Biochemist: We have a nanobody against a family 2/family 8 glycosyl transferase from Candidatus Kaiserbacteria, possibly just one domain of it.

Target: MEQNTSITFSFIVRAYNAKKTLGRAIESALSQDFDGPYEVIVVDDGSTDGTAEVLSSFTDERISLIQQENKGLIGASQTGLEAARGVVIMLLDADDESFSHTIRTVMPKFADSSIDYVYGDYHEEFEGTTKLVKASDVFKVPAGGIAWRREKLRVAGGFVGDTIFPEYELLLRMWGSWRGTYIAESLFLYHRDVSSITGDRKLVERAIEIICAKFPERAEQVNLIRSYDPLAT

Starting nanobody: QVQLVESGGGLVQAGGSLRLSCAASGITSRILYMAWYRQDPGKQRALVARIFVRGYIEYDDSVKGRFTISRDNAKNTVHLQMNSLKPEDTAVYYCNAVDRSTGENYWGQGTQVTVSS

How does it sit?

Structural biologist: Numbering each chain sequentially, the nanobody's CDR2 lies against the target's helix carrying R24 and E27, with CDR1 alongside. CDR3 reaches the target's S100 loop and nearby strands. All structures and binding outcomes here come from a computer model, not from measurement.

Biochemist: What about F52E with V53Q, both in the nanobody's CDR2?

Structural biologist: F52 packs against the target's R24 and E27, while V53 grazes its S31. The variant ranks far lower, with no reliable pose. Glutamate could pair with R24, but it may sacrifice ring packing and repel E27.

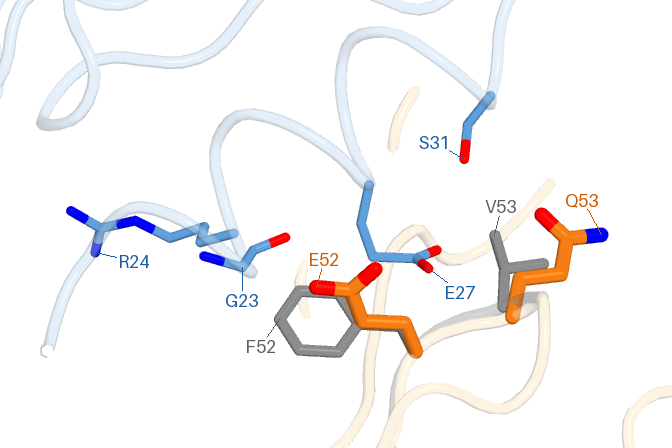
F52E and V53Q overlaid on the earlier pose near target R24, E27 and S31, with old side chains gray, new ones orange and target residues blue. Only one of the repeated predictions is pictured each time, with dashes for its possible hydrogen bonds; the description keeps to bonds found in a majority of the models.

Biochemist: And F52Y with N105R?

Structural biologist: F52 has that same helix contact, and N105 in CDR3 brushes the target's G128 and T130. Predicted affinity falls sharply, and the placement becomes uncertain. Tyrosine adds only a hydroxyl, but I can't separate its effect from the arginine's.

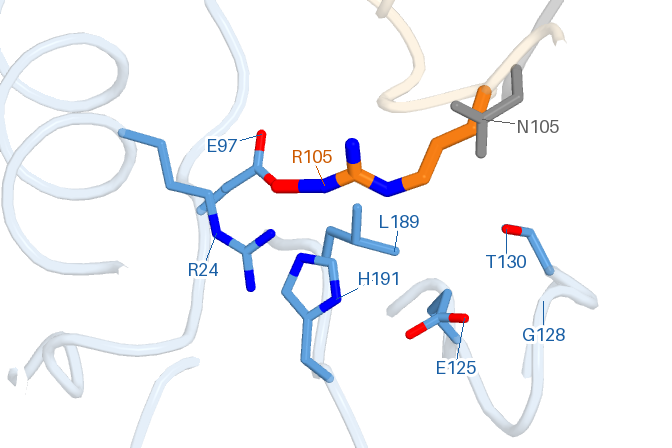
N105R near target G128 and T130.

Biochemist: How about R54I and R100V?

Structural biologist: R54 in CDR2 forms salt bridges with the target's E27 and D60 and rests on its L30. R100 in CDR3 bridges to target D33 and hydrogen-bonds to target S100, backbone to backbone. Computed binding goes far down, leaving no dependable pose. Hydrophobic replacements cannot pair with those acids, which may explain it.

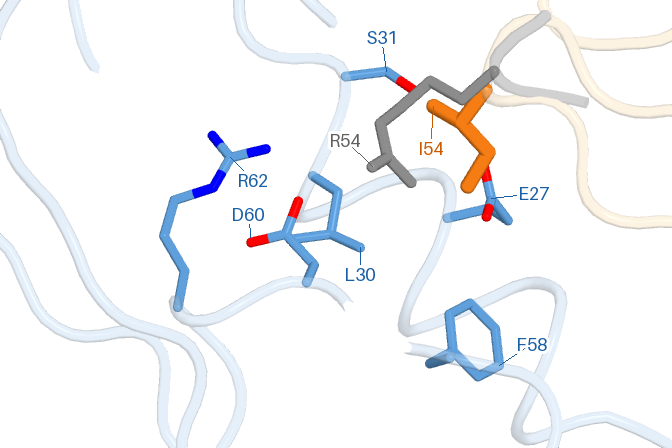
R54I on the earlier pose, beside target E27, L30 and D60.

Biochemist: What happens with F52S and Y56N?

Structural biologist: These are CDR2's two rings, F52 on the target's R24 and E27, and Y56 across its G23, E27, S57 and F58. The variant ranks much lower and cannot be placed confidently. Small polar side chains probably cover too little of that surface.

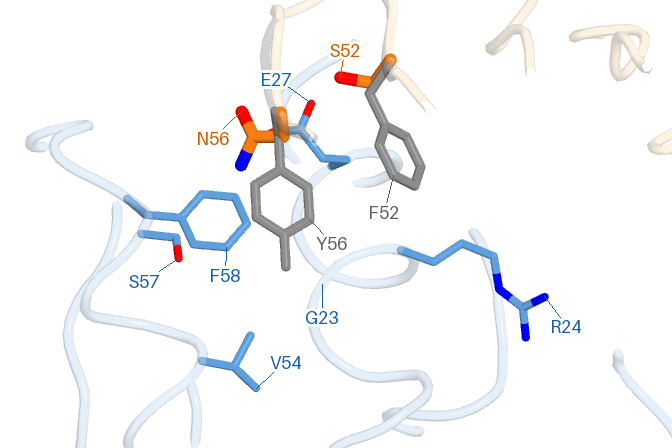
F52S and Y56N laid onto the earlier pose, with target R24, E27 and F58.

Biochemist: Suppose F52E is paired with R100S?

Structural biologist: That replaces the ring on the target's helix and the arginine reaching its D33. Predicted affinity drops steeply, with no settled pose. Disturbing two separate patches may be too much.

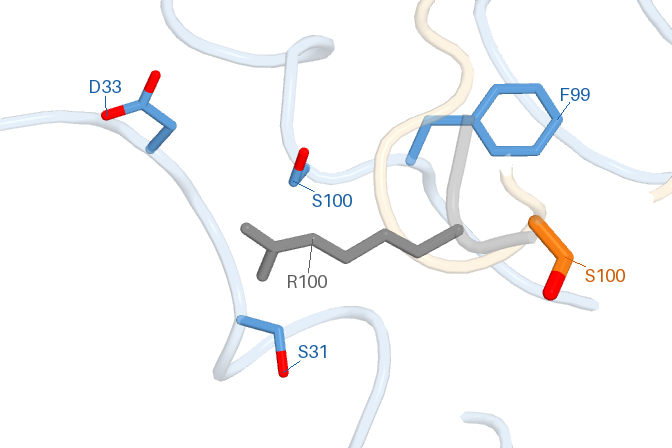
R100S near target D33 and S100.

Biochemist: What of Y33G and R50G?

Structural biologist: Y33 in CDR1 skims the target's R24, and R50 in CDR2 packs against it despite their shared positive charge. This ranks far lower, without a trustworthy pose. Any relief from repulsion may be outweighed by lost packing and a floppier binder.

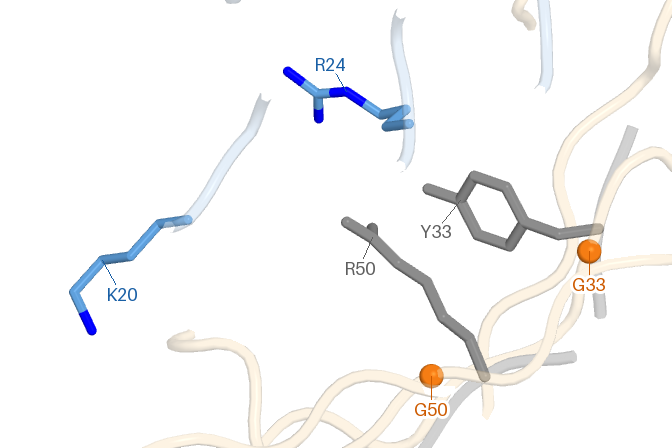
Y33G and R50G near target K20 and R24.

Biochemist: And two tyrosines, F52Y and R54Y?

Structural biologist: Both original residues contact the target's E27, and R54 also pairs with its D60. Computed binding goes down heavily, and no clear pose emerges. Tyrosine cannot make R54's salt bridges, though F52Y could contribute too.

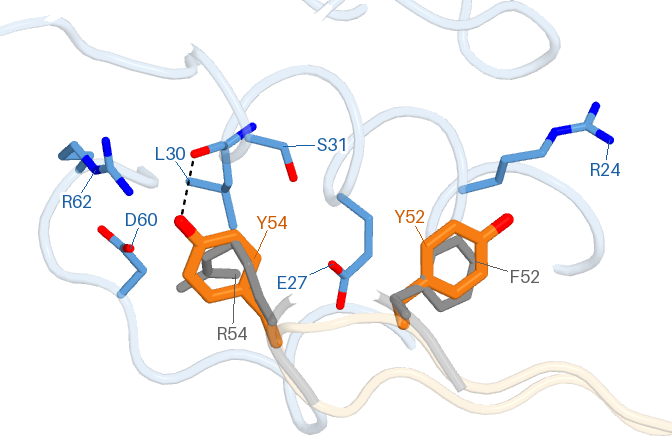
F52Y and R54Y with target R24, E27 and D60.

Biochemist: How do R100K and G103E fare?

Structural biologist: R100 holds the target's D33 and S100, while G103 in CDR3 hydrogen-bonds through its backbone to target T130. The pair ranks much lower, with the pose unresolved. Lysine preserves the charge, so I suspect the glutamate, which adds bulk and charge where there was no side chain.

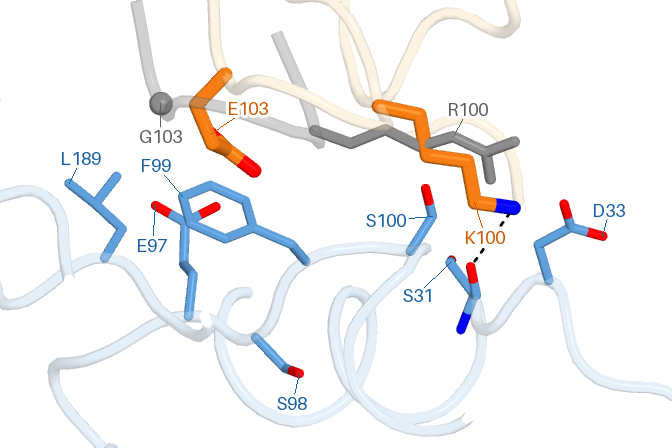
R100K and G103E near target D33, E97 and S100.

Biochemist: What about R54K with T102H?

Structural biologist: R54 spans the target's E27 and D60, and T102 in CDR3 leans on its H123. Predicted affinity falls a long way, and the pose is unreliable. Lysine may span two acids less well than arginine's broad tip, but histidine could also be responsible.

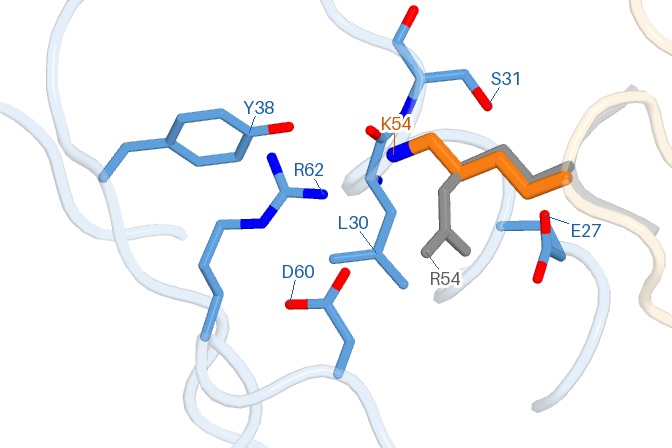
R54K superimposed on the earlier pose, near target E27 and D60.

Biochemist: And L32Y with S101A?

Structural biologist: L32 in CDR1 sits on the target's S28, and S101 in CDR3 hydrogen-bonds to target S100. The variant ranks lower. Y32 packs on the target's E27 and S28 and bonds to the S28 backbone, while A101 only grazes target F99 and H101. The lost serine bond may outweigh the tyrosine's new contacts.

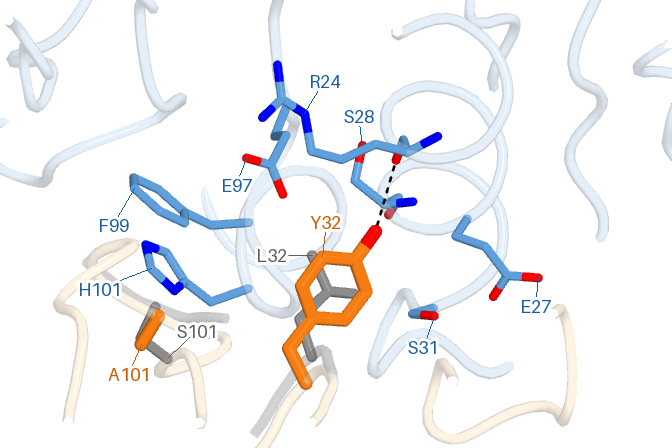
L32Y and S101A with target E27, S28, F99 and H101.

Biochemist: What if R100K comes with T102N?

Structural biologist: We are still changing the starting design, where R100 contacts the target's D33 and S100, and T102 its H123. Computed binding goes up, making this the best design so far. K100 keeps the backbone bond and packing at S100 but loses the salt bridge, and N102 still rests on H123. The contacts don't explain the gain, but that bridge looks dispensable.

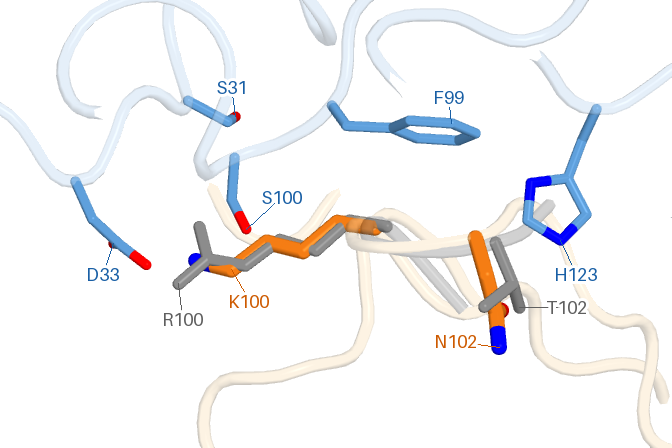
R100K and T102N beside target D33, S100 and H123.

Biochemist: Building on that, F52W and Y56G?

Structural biologist: F52 covers the target's R24 and E27, and Y56 the patch from its G23 to F58. Predicted affinity plunges, with no credible pose. A bigger ring at 52 apparently cannot make up for removing the one at 56, and may itself fit poorly.

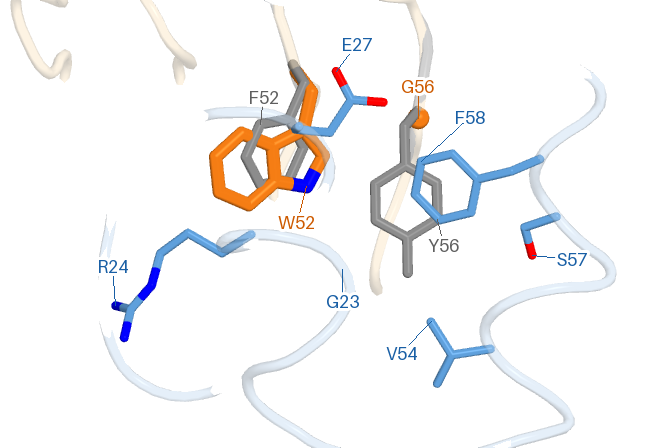
F52W and Y56G placed on the earlier pose, with target R24, E27 and F58.

Biochemist: How about R54K with N102M?

Structural biologist: R54 still bridges the target's E27 and D60, and N102 touches its H123. This ranks far below the best design so far and has no firm pose. Positive charge alone may not suffice at 54, although both lysine variants also change 102.

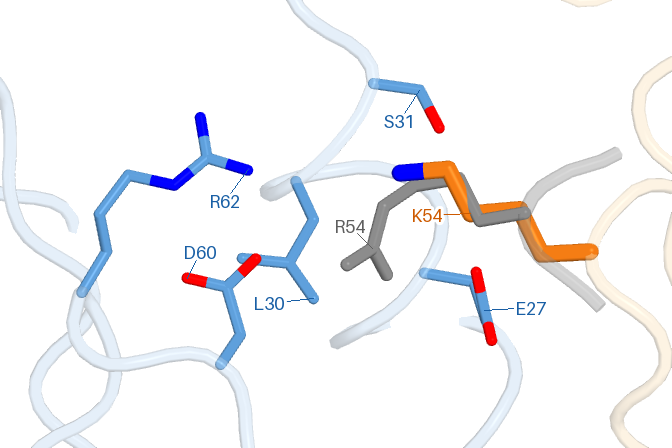
R54K near target E27, L30 and D60.

Biochemist: And K100R with N105D?

Structural biologist: K100 lies against the target's S100, and N105 just reaches its T130. Computed binding goes down. R100 keeps the S100 contacts and adds a hydrogen bond to target S31, without regaining the D33 bridge, while D105 makes no lasting contact. Either the arginine or the new negative charge could be the cost.

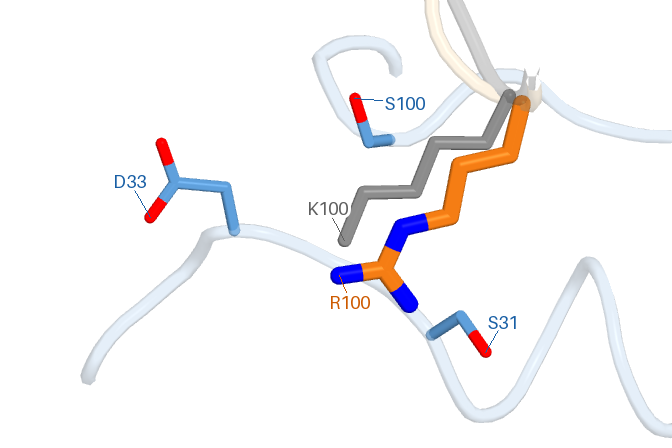
K100R with target S31, D33 and S100.

Biochemist: What do V53T and N105S do?

Structural biologist: Both positions are peripheral, with V53 brushing the target's S31 and N105 its T130. Predicted affinity rises, so these changes join K100 and N102 in the best design so far. Neither new residue contacts the target consistently, so any benefit is probably indirect.

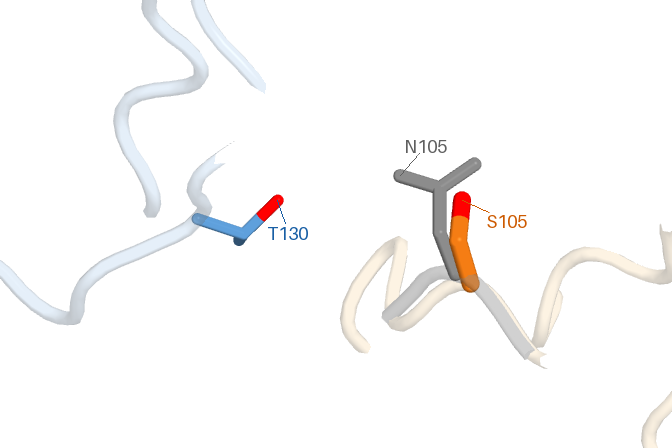
N105S near target T130.

Biochemist: And R54H with G103W?

Structural biologist: R54 retains both salt bridges, and G103 now lightly touches the target's F99, T130 and L189. The variant ranks far lower, with no convincing pose. Histidine is shorter and mostly neutral, and tryptophan may crowd the target, so either could be at fault.

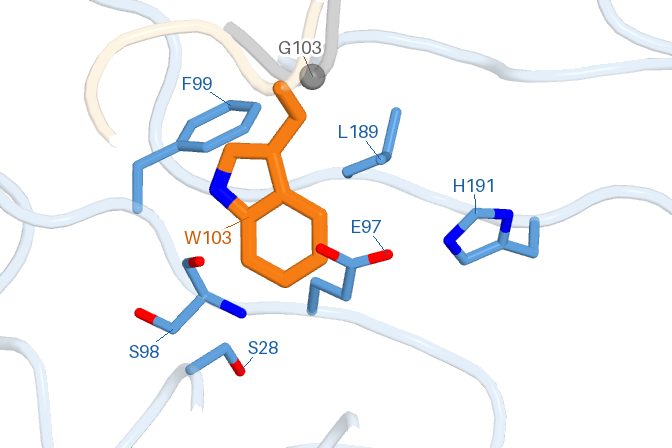
G103W overlaid on the earlier pose, near target F99 and L189.

Biochemist: What about V98G and S105Q?

Structural biologist: Neither CDR3 residue makes steady contact with the target. The variant ranks higher, and both changes stay. The new residues don't hold the target either, but G103 regains its backbone bond to target T130, perhaps because the loop settles differently.

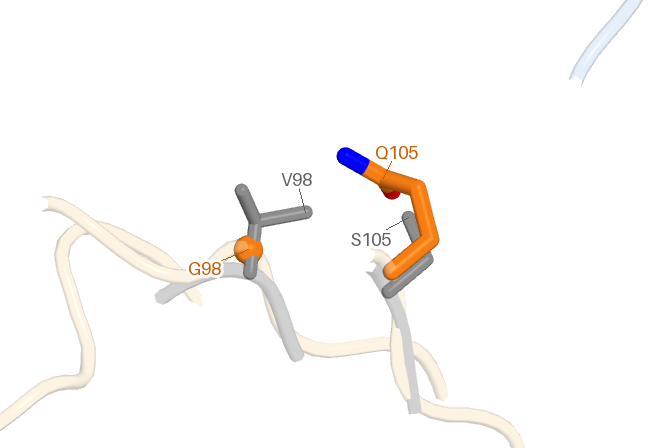
V98G and S105Q, with no target residue close enough to draw.

Biochemist: Which design comes out best overall?

Structural biologist: That one, carrying V53T, V98G, R100K, T102N and N105Q relative to the start. It ranks far higher than the starting design, and its predicted interface is confident.

Final nanobody: QVQLVESGGGLVQAGGSLRLSCAASGITSRILYMAWYRQDPGKQRALVARIFTRGYIEYDDSVKGRFTISRDNAKNTVHLQMNSLKPEDTAVYYCNAGDKSNGEQYWGQGTQVTVSS

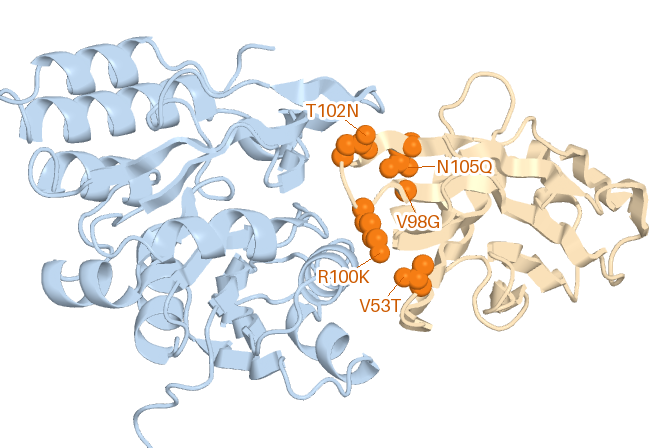
The final complex, with the target pale blue, the nanobody pale orange and side chains that differ from the start as orange spheres.

Biochemist: So what does this target want from a binder?

Structural biologist: The predictions favor keeping the CDR2 core: phenylalanine at 52 against the target's R24 and E27, arginine at 54 pairing with its E27 and D60, and tyrosine at 56 covering its G23, S57 and F58. Beside these, the binder keeps L32 on target S28 and R50 near target R24.

In CDR3, they favor lysine at 100 with its backbone bonded to target S100, serine at 101, asparagine at 102 on target H123, and glycine at 103 bonded to target T130. Further gains come with changes at 53, 98 and 105, outside the steady contacts.

Avoid replacing the CDR2 rings or R54, even conservatively, and avoid bulk at 103 or charge at 105. Every change came in a pair, though, so these preferences at individual positions remain inferences.